# Pairing a minibinder with a strand of cyclic pyranopterin monophosphate synthase

An exposed β-strand offers backbone hydrogen bonds, but water already satisfies those groups. A binder must replace that water with a well-aligned strand of its own and bury enough side-chain surface to make the exchange worthwhile. This is the problem posed by a site on cyclic pyranopterin monophosphate synthase from Pseudomonadota, approached here with a 71-residue minibinder.

Target sequence: MNAIVSNSQLTHFDASGQAHMVDVGQKSETHRIAVASGQIRMSAAAFEQLQPERNKKGDVLAIARIAAISGCKQTSQLIPLCHPLGLTRVAVDFIIDASLFSVSVQVTAETFGRTGVEMEALTGVTVGLLTIYDMLKAVDKGMCIENVHLLRKAGGKSGDWVHSNDANDTNDTNDQ

Starting binder sequence: MILRISVTQDRGKIEAVLAEFFAENPDLGPDDATISEVDHGDTVTYIVDFLNAEKDSKQALDLARRLRALQ

All structures and effects on binding here are computational predictions, and none is measured.

In the starting model, the binder's first strand runs alongside the target's. Binder Ile2 makes backbone hydrogen bonds with target Phe94 and Ile96, and binder Arg4 does so with Ile96 and Ala98. Binder Met1 and Leu3 rest against target Ile96, Ile5 meets target Ala98, and Ser6 bonds to target Ser99. From the binder's second helix, Leu61 and Arg68 reach target Gln51 and Ala98, respectively.

Each mutant is built on and compared with the baseline, the best design so far.

## Aspartate 49 to histidine

What follows from changing aspartate 49 to histidine in the binder's third strand? Predicted binding is much weaker. Asp49 has no stable contact with the target, yet the mutant cannot be placed with confidence. The contacts do not explain the loss, though an effect on the binder's own sheet is possible.

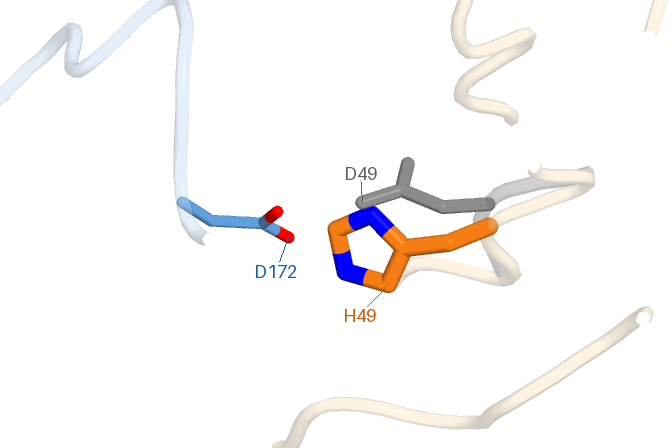
Aspartate 49 (gray) to histidine (orange), overlaid on the baseline pose, with target Asp172 in blue. Each close-up shows one of several predicted models, with close polar atoms joined by dashes; the text goes by what most predictions agree on, which may be fewer bonds.

## Isoleucine 2 to methionine

How does the binder's first strand take isoleucine 2 to methionine? The mutation is predicted to be strongly deleterious. Besides pairing through its backbone, Ile2 lies against target Ile95, whereas the mutant has no reliable pose. A β-branched side chain favors an extended backbone, so flexible methionine may hold the strand less well.

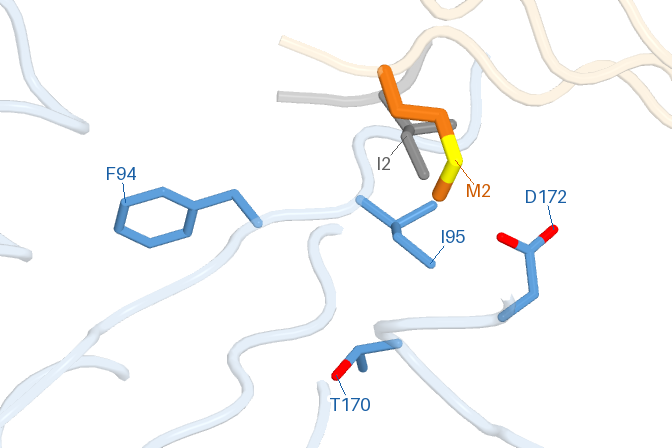
Isoleucine 2 to methionine on the baseline pose, with target Phe94 and Ile95.

## Arginine 4 to leucine and arginine 68 to serine

What if the binder combines arginine 4 to leucine with arginine 68 to serine? This mutant is expected to be a far weaker binder. Arg4 lies across target Ile95 and Asp97, and Arg68 hydrogen-bonds to the backbone of target Ala98. With both long, positive side chains gone, no convincing complex emerges, and the blame cannot be divided.

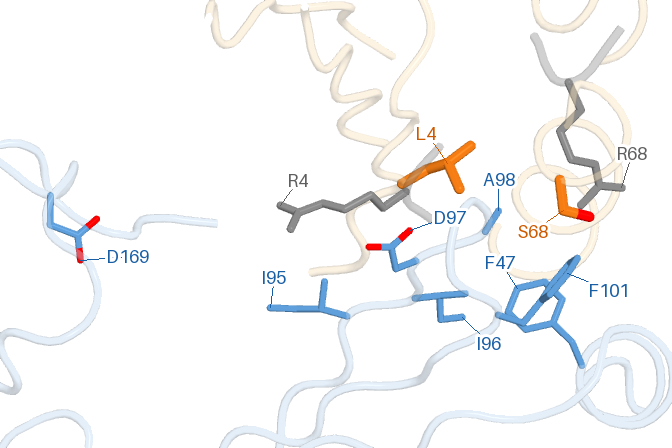
Arginine 4 to leucine and arginine 68 to serine, with target Ile95, Asp97, Ala98 and Phe101.

## Leucine 3 to tyrosine and arginine 4 to threonine

How do leucine 3 to tyrosine and arginine 4 to threonine act together in the binder's first strand? They are predicted to weaken binding greatly. Leu3 originally meets target Ile96, next to the backbone bonds of Arg4, but the mutant's placement is uncertain. Tyrosine may be too bulky, threonine too short, or both.

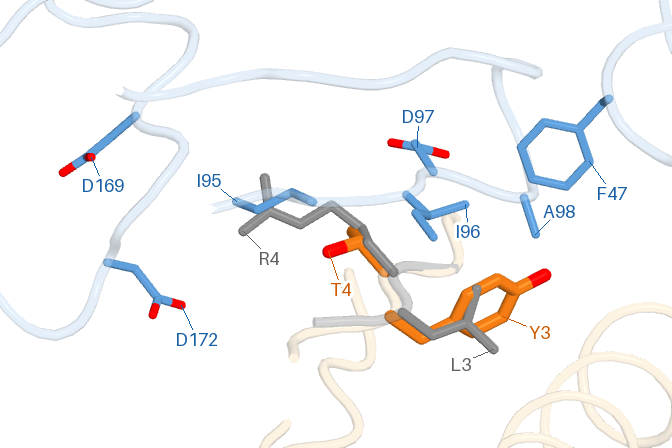
Leucine 3 to tyrosine and arginine 4 to threonine on the baseline pose, with target Phe47, Ile95, Ile96 and Asp97.

## Isoleucine 2 to leucine

What does exchanging isomers, isoleucine 2 to leucine, do to the binder? It is predicted to bind more weakly. The contact with target Ile95 gives way to an unresolved interface, although the penalty is smaller than with methionine. Since leucine keeps the size and hydrophobicity of isoleucine, the position of the branch probably matters.

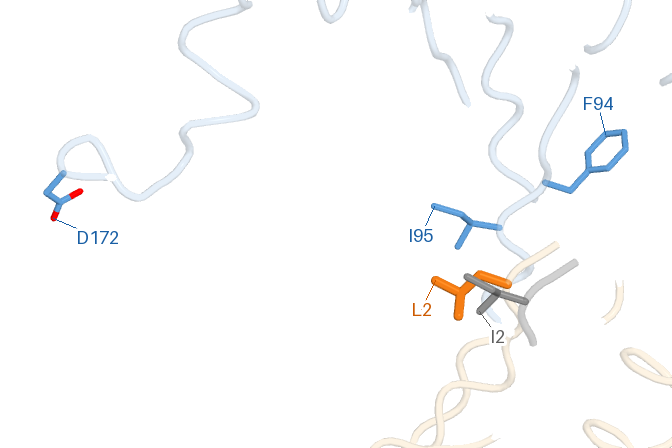
Isoleucine 2 to leucine, with target Phe94, Ile95 and Asp172.

## Isoleucine 2 to methionine and arginine 68 to isoleucine

How does the binder fare with isoleucine 2 to methionine plus arginine 68 to isoleucine? The pair is predicted to be deleterious. It alters the side chain against target Ile95 and removes the one bonding to target Ala98, leaving no dependable pose. The loss is milder than with methionine alone, for reasons the contacts do not reveal.

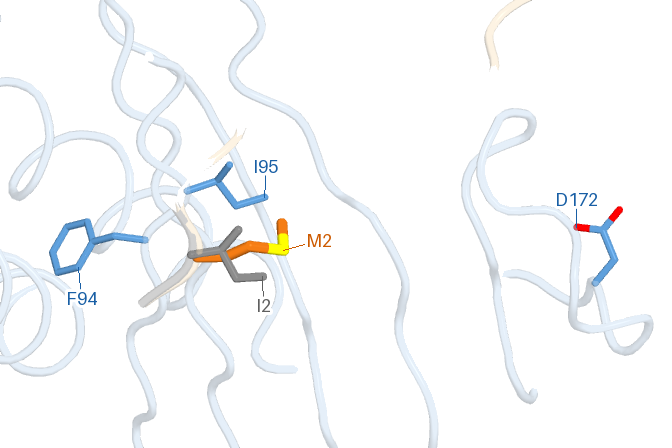
Isoleucine 2 to methionine in the double mutant, with target Phe94, Ile95 and Asp172.

## Serine 6 to threonine

What is the effect of serine 6 to threonine, which adds a methyl group to the binder's first strand? Predicted binding is far weaker. Ser6 makes a backbone hydrogen bond to target Ser99, while the mutant finds no clear placement. Threonine keeps a hydroxyl, so crowding is a likelier cause than lost polarity.

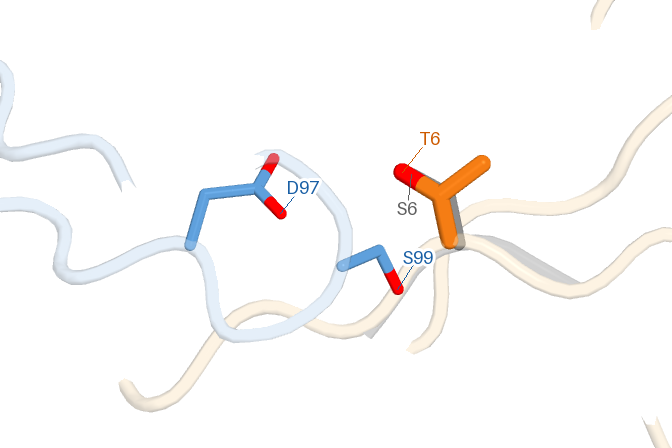
Serine 6 to threonine on the baseline pose, with target Asp97 and Ser99.

## Arginine 4 to valine

What happens when the binder's only mutation is arginine 4 to valine? It is predicted to bind much more weakly, and its pose becomes uncertain. Valine suits strands, but it lacks the reach that lets arginine cover target Ile95 and Asp97. It also loses a positive charge that plausibly complements the aspartate.

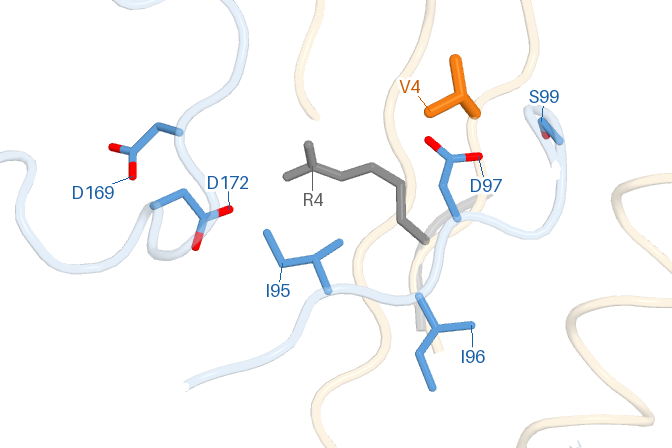
Arginine 4 to valine on the baseline pose, with target Ile95, Ile96 and Asp97.

## Serine 6 to histidine and serine 57 to aspartate

What comes of serine 6 to histidine together with serine 57 to aspartate, in the binder's second helix? The combination is predicted to be highly deleterious. In the baseline, Ser6 bonds to target Ser99 and Ser57 has no consistent partner; the mutant's contacts cannot be assigned. Crowding at position 6 would fit, but the new charge may also contribute.

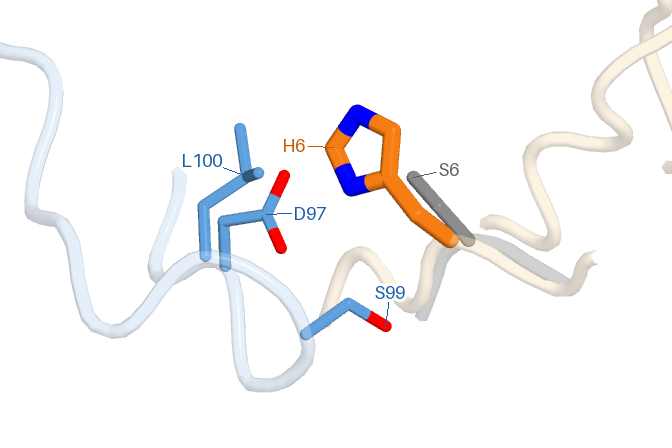
Serine 6 to histidine on the baseline pose, with target Asp97, Ser99 and Leu100.

## Leucine 61 to serine

How does the binder's second helix respond to leucine 61 to serine? The mutation is predicted to weaken binding. Leu61 leans on target Gln51, and without it the binder has no trustworthy position. Small, polar serine probably covers too little of this surface.

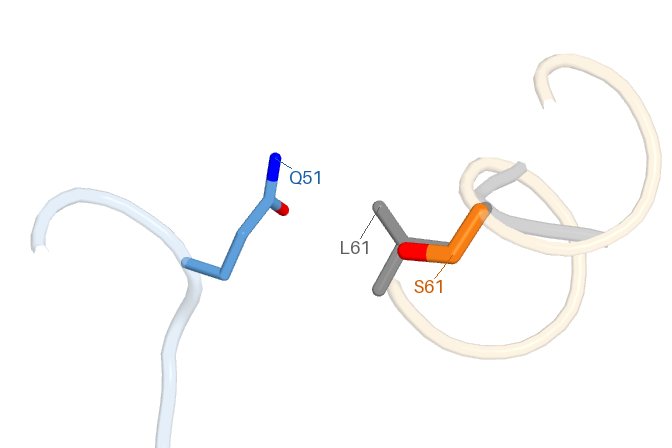
Leucine 61 to serine on the baseline pose, with target Gln51.

## Serine 6 to tyrosine and aspartate 49 to asparagine

Where do serine 6 to tyrosine and aspartate 49 to asparagine leave the binder? It is predicted to bind far more weakly. No settled pose preserves the bond from position 6 to target Ser99. A large ring may not fit there, but changing Asp49 has also been costly despite its lack of steady target contacts, so either mutation could be responsible.

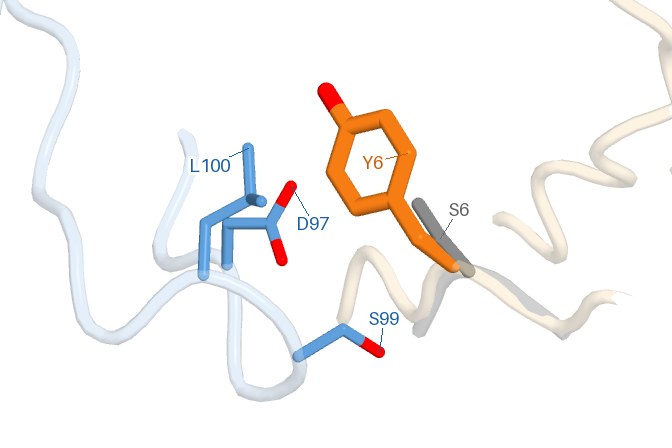
Serine 6 to tyrosine on the baseline pose, with target Asp97, Ser99 and Leu100.

## Alanine 33 to valine

What follows from alanine 33 to valine in the binder's second strand? Predicted binding is stronger, and this mutant replaces the starting design as the baseline. Neither residue makes a lasting contact with the target, so the interface offers no explanation. Valine's preference for strands may help stabilize the binder's fold.

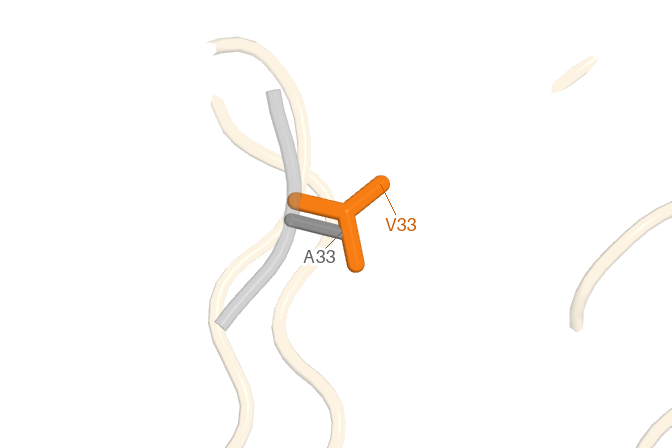
Alanine 33 to valine, with no target residue near enough to be drawn.

## Serine 6 to valine

With Val33 in place, how does the binder take serine 6 to valine? The mutation is predicted to weaken binding sharply. The pose containing the bond to target Ser99 is no longer well defined. Every replacement tried here, polar or not, is larger than serine, which suggests limited room.

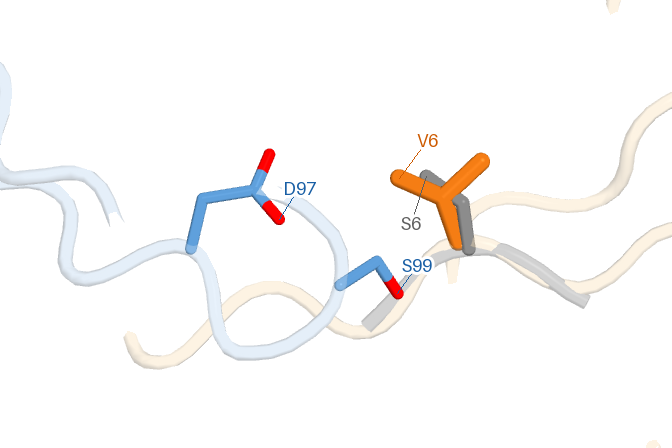
Serine 6 to valine on the baseline pose, with target Asp97 and Ser99.

## Serine 36 to threonine and arginine 68 to lysine

What if serine 36 to threonine, in the binder's second strand, accompanies arginine 68 to lysine? The pair is predicted to be beneficial, and both join Val33 in the baseline. Position 36 has no steady target partner before or after. The pose shifts, and Lys68 only grazes target Phe101, where arginine bonded to the backbone of Ala98. These contacts do not account for the gain, and neither mutation can be credited alone.

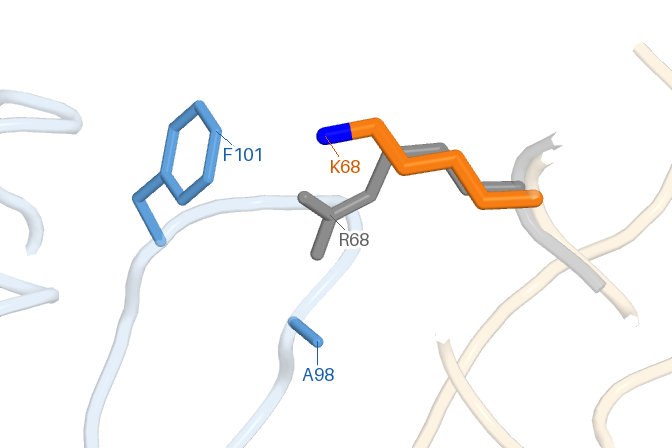
Arginine 68 to lysine, with target Ala98 and Phe101.

## Arginine 4 to leucine

What does arginine 4 to leucine do by itself on this baseline? The mutant is expected to be a much weaker binder. Binder Arg4 spans target Ile95 and Asp97, whereas leucine yields no credible pose. Leucine could offer the isoleucine a nonpolar surface but has no charge for the aspartate, so hydrophobicity alone seems insufficient.

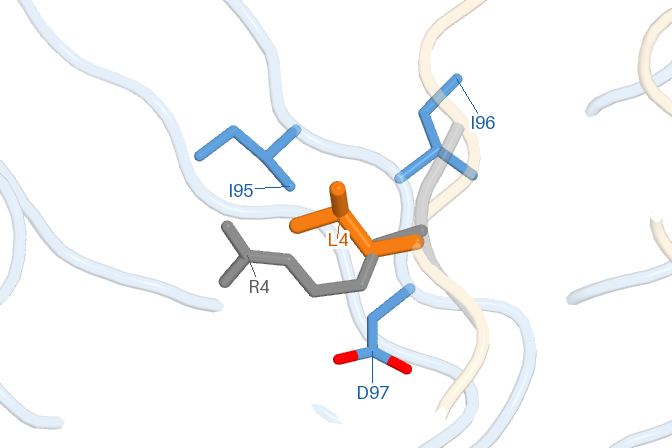
Arginine 4 to leucine on the baseline pose, with target Ile95, Ile96 and Asp97.

## Leucine 61 to phenylalanine

How does the binder fare with leucine 61 to phenylalanine? It is predicted to bind more tightly, and Phe61 is carried into the baseline. Leucine reaches only target Gln51, while the ring also lies against Phe47 and Leu50. It probably buries more of this hydrophobic patch, a reading that also fits the loss with serine.

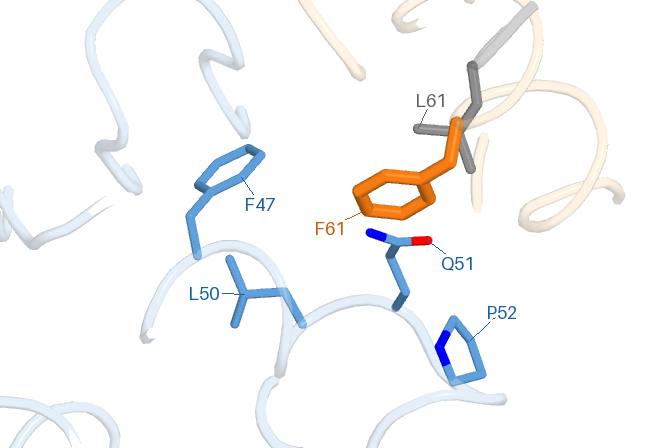
Leucine 61 to phenylalanine, with target Phe47, Leu50, Gln51 and Pro52.

## Arginine 4 to tryptophan and phenylalanine 61 to leucine

What results when the binder takes arginine 4 to tryptophan and phenylalanine 61 to leucine? Predicted binding is much weaker, with no reliable placement. Restoring leucine gives up the ring that meets target Phe47 and Leu50, undoing the previous gain. Rigid, uncharged tryptophan may add to the cost beside target Ile95 and Asp97.

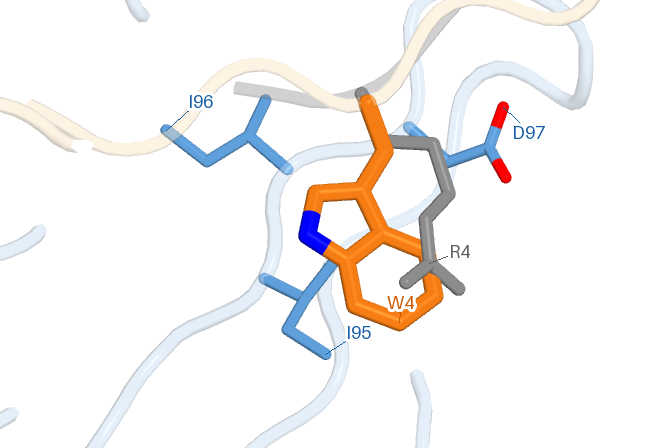
Arginine 4 to tryptophan on the baseline pose, with target Ile95, Ile96 and Asp97.

## Arginine 4 to proline and phenylalanine 61 to glycine

How do arginine 4 to proline and phenylalanine 61 to glycine affect the binder? Together they are predicted to be severely deleterious, and the interface is left undetermined. Arg4 pairs with target Ile96 and Ala98, and proline lacks the amide hydrogen that such pairing uses. Glycine removes the ring against target Phe47, Leu50 and Gln51 and may loosen the helix. Either could explain the loss.

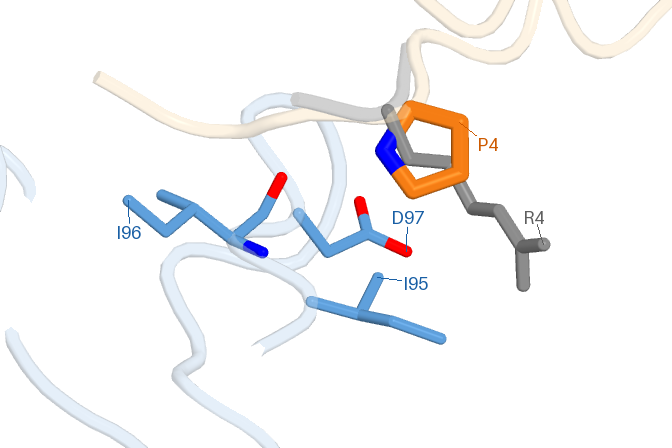
Arginine 4 to proline on the baseline pose, with target Ile95, Ile96 and Asp97.

## The resulting design

The best design carries alanine 33 to valine, serine 36 to threonine, leucine 61 to phenylalanine and arginine 68 to lysine. It is predicted to bind far more tightly than the start.

Final binder sequence: MILRISVTQDRGKIEAVLAEFFAENPDLGPDDVTITEVDHGDTVTYIVDFLNAEKDSKQAFDLARRLKALQ

Its confidently modelled interface keeps all the original contacts of the first strand. Along the binder's second helix, Ser57 meets target Pro52, Phe61 covers its patch, and Lys68 now hydrogen-bonds to the backbone of target Ala98. Binder Arg65 bonds to target Gln51, although it also lies near the like charge of target Arg54.

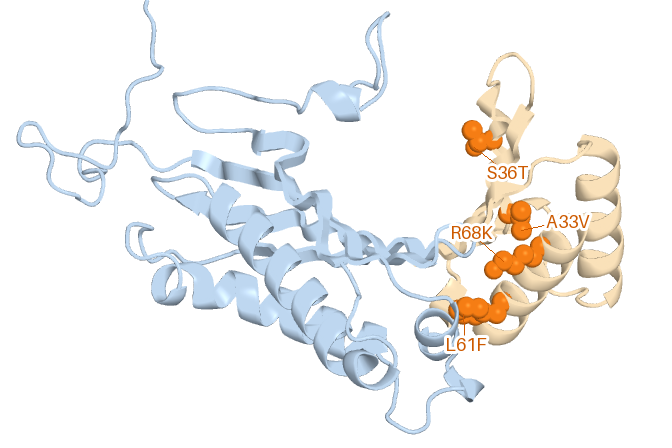
The final complex, with the target pale blue, the binder pale orange and the side chains that differ from the start as orange spheres.

## What this target wants from a binder

The predictions favor a binder strand paired with target Phe94, Ile96 and Ala98, and although these bonds use the backbone, the side chains matter. Binder position 2 does best with β-branched isoleucine against target Ile95, position 4 with long, positive arginine across target Ile95 and Asp97, and position 6 with small serine beside target Ser99. Nonpolar residues at binder positions 1, 3 and 5 complete the packing, though none is varied alone.

On the binder's helix, the predictions favor phenylalanine at position 61, covering target Phe47, Leu50 and Gln51. Lysine at 68 is favored in company with threonine at 36, and valine at 33 helps without any steady target contact.

They argue against methionine or leucine at binder position 2, uncharged replacements at 4, larger side chains at 6, histidine at 49 and a small side chain at 61.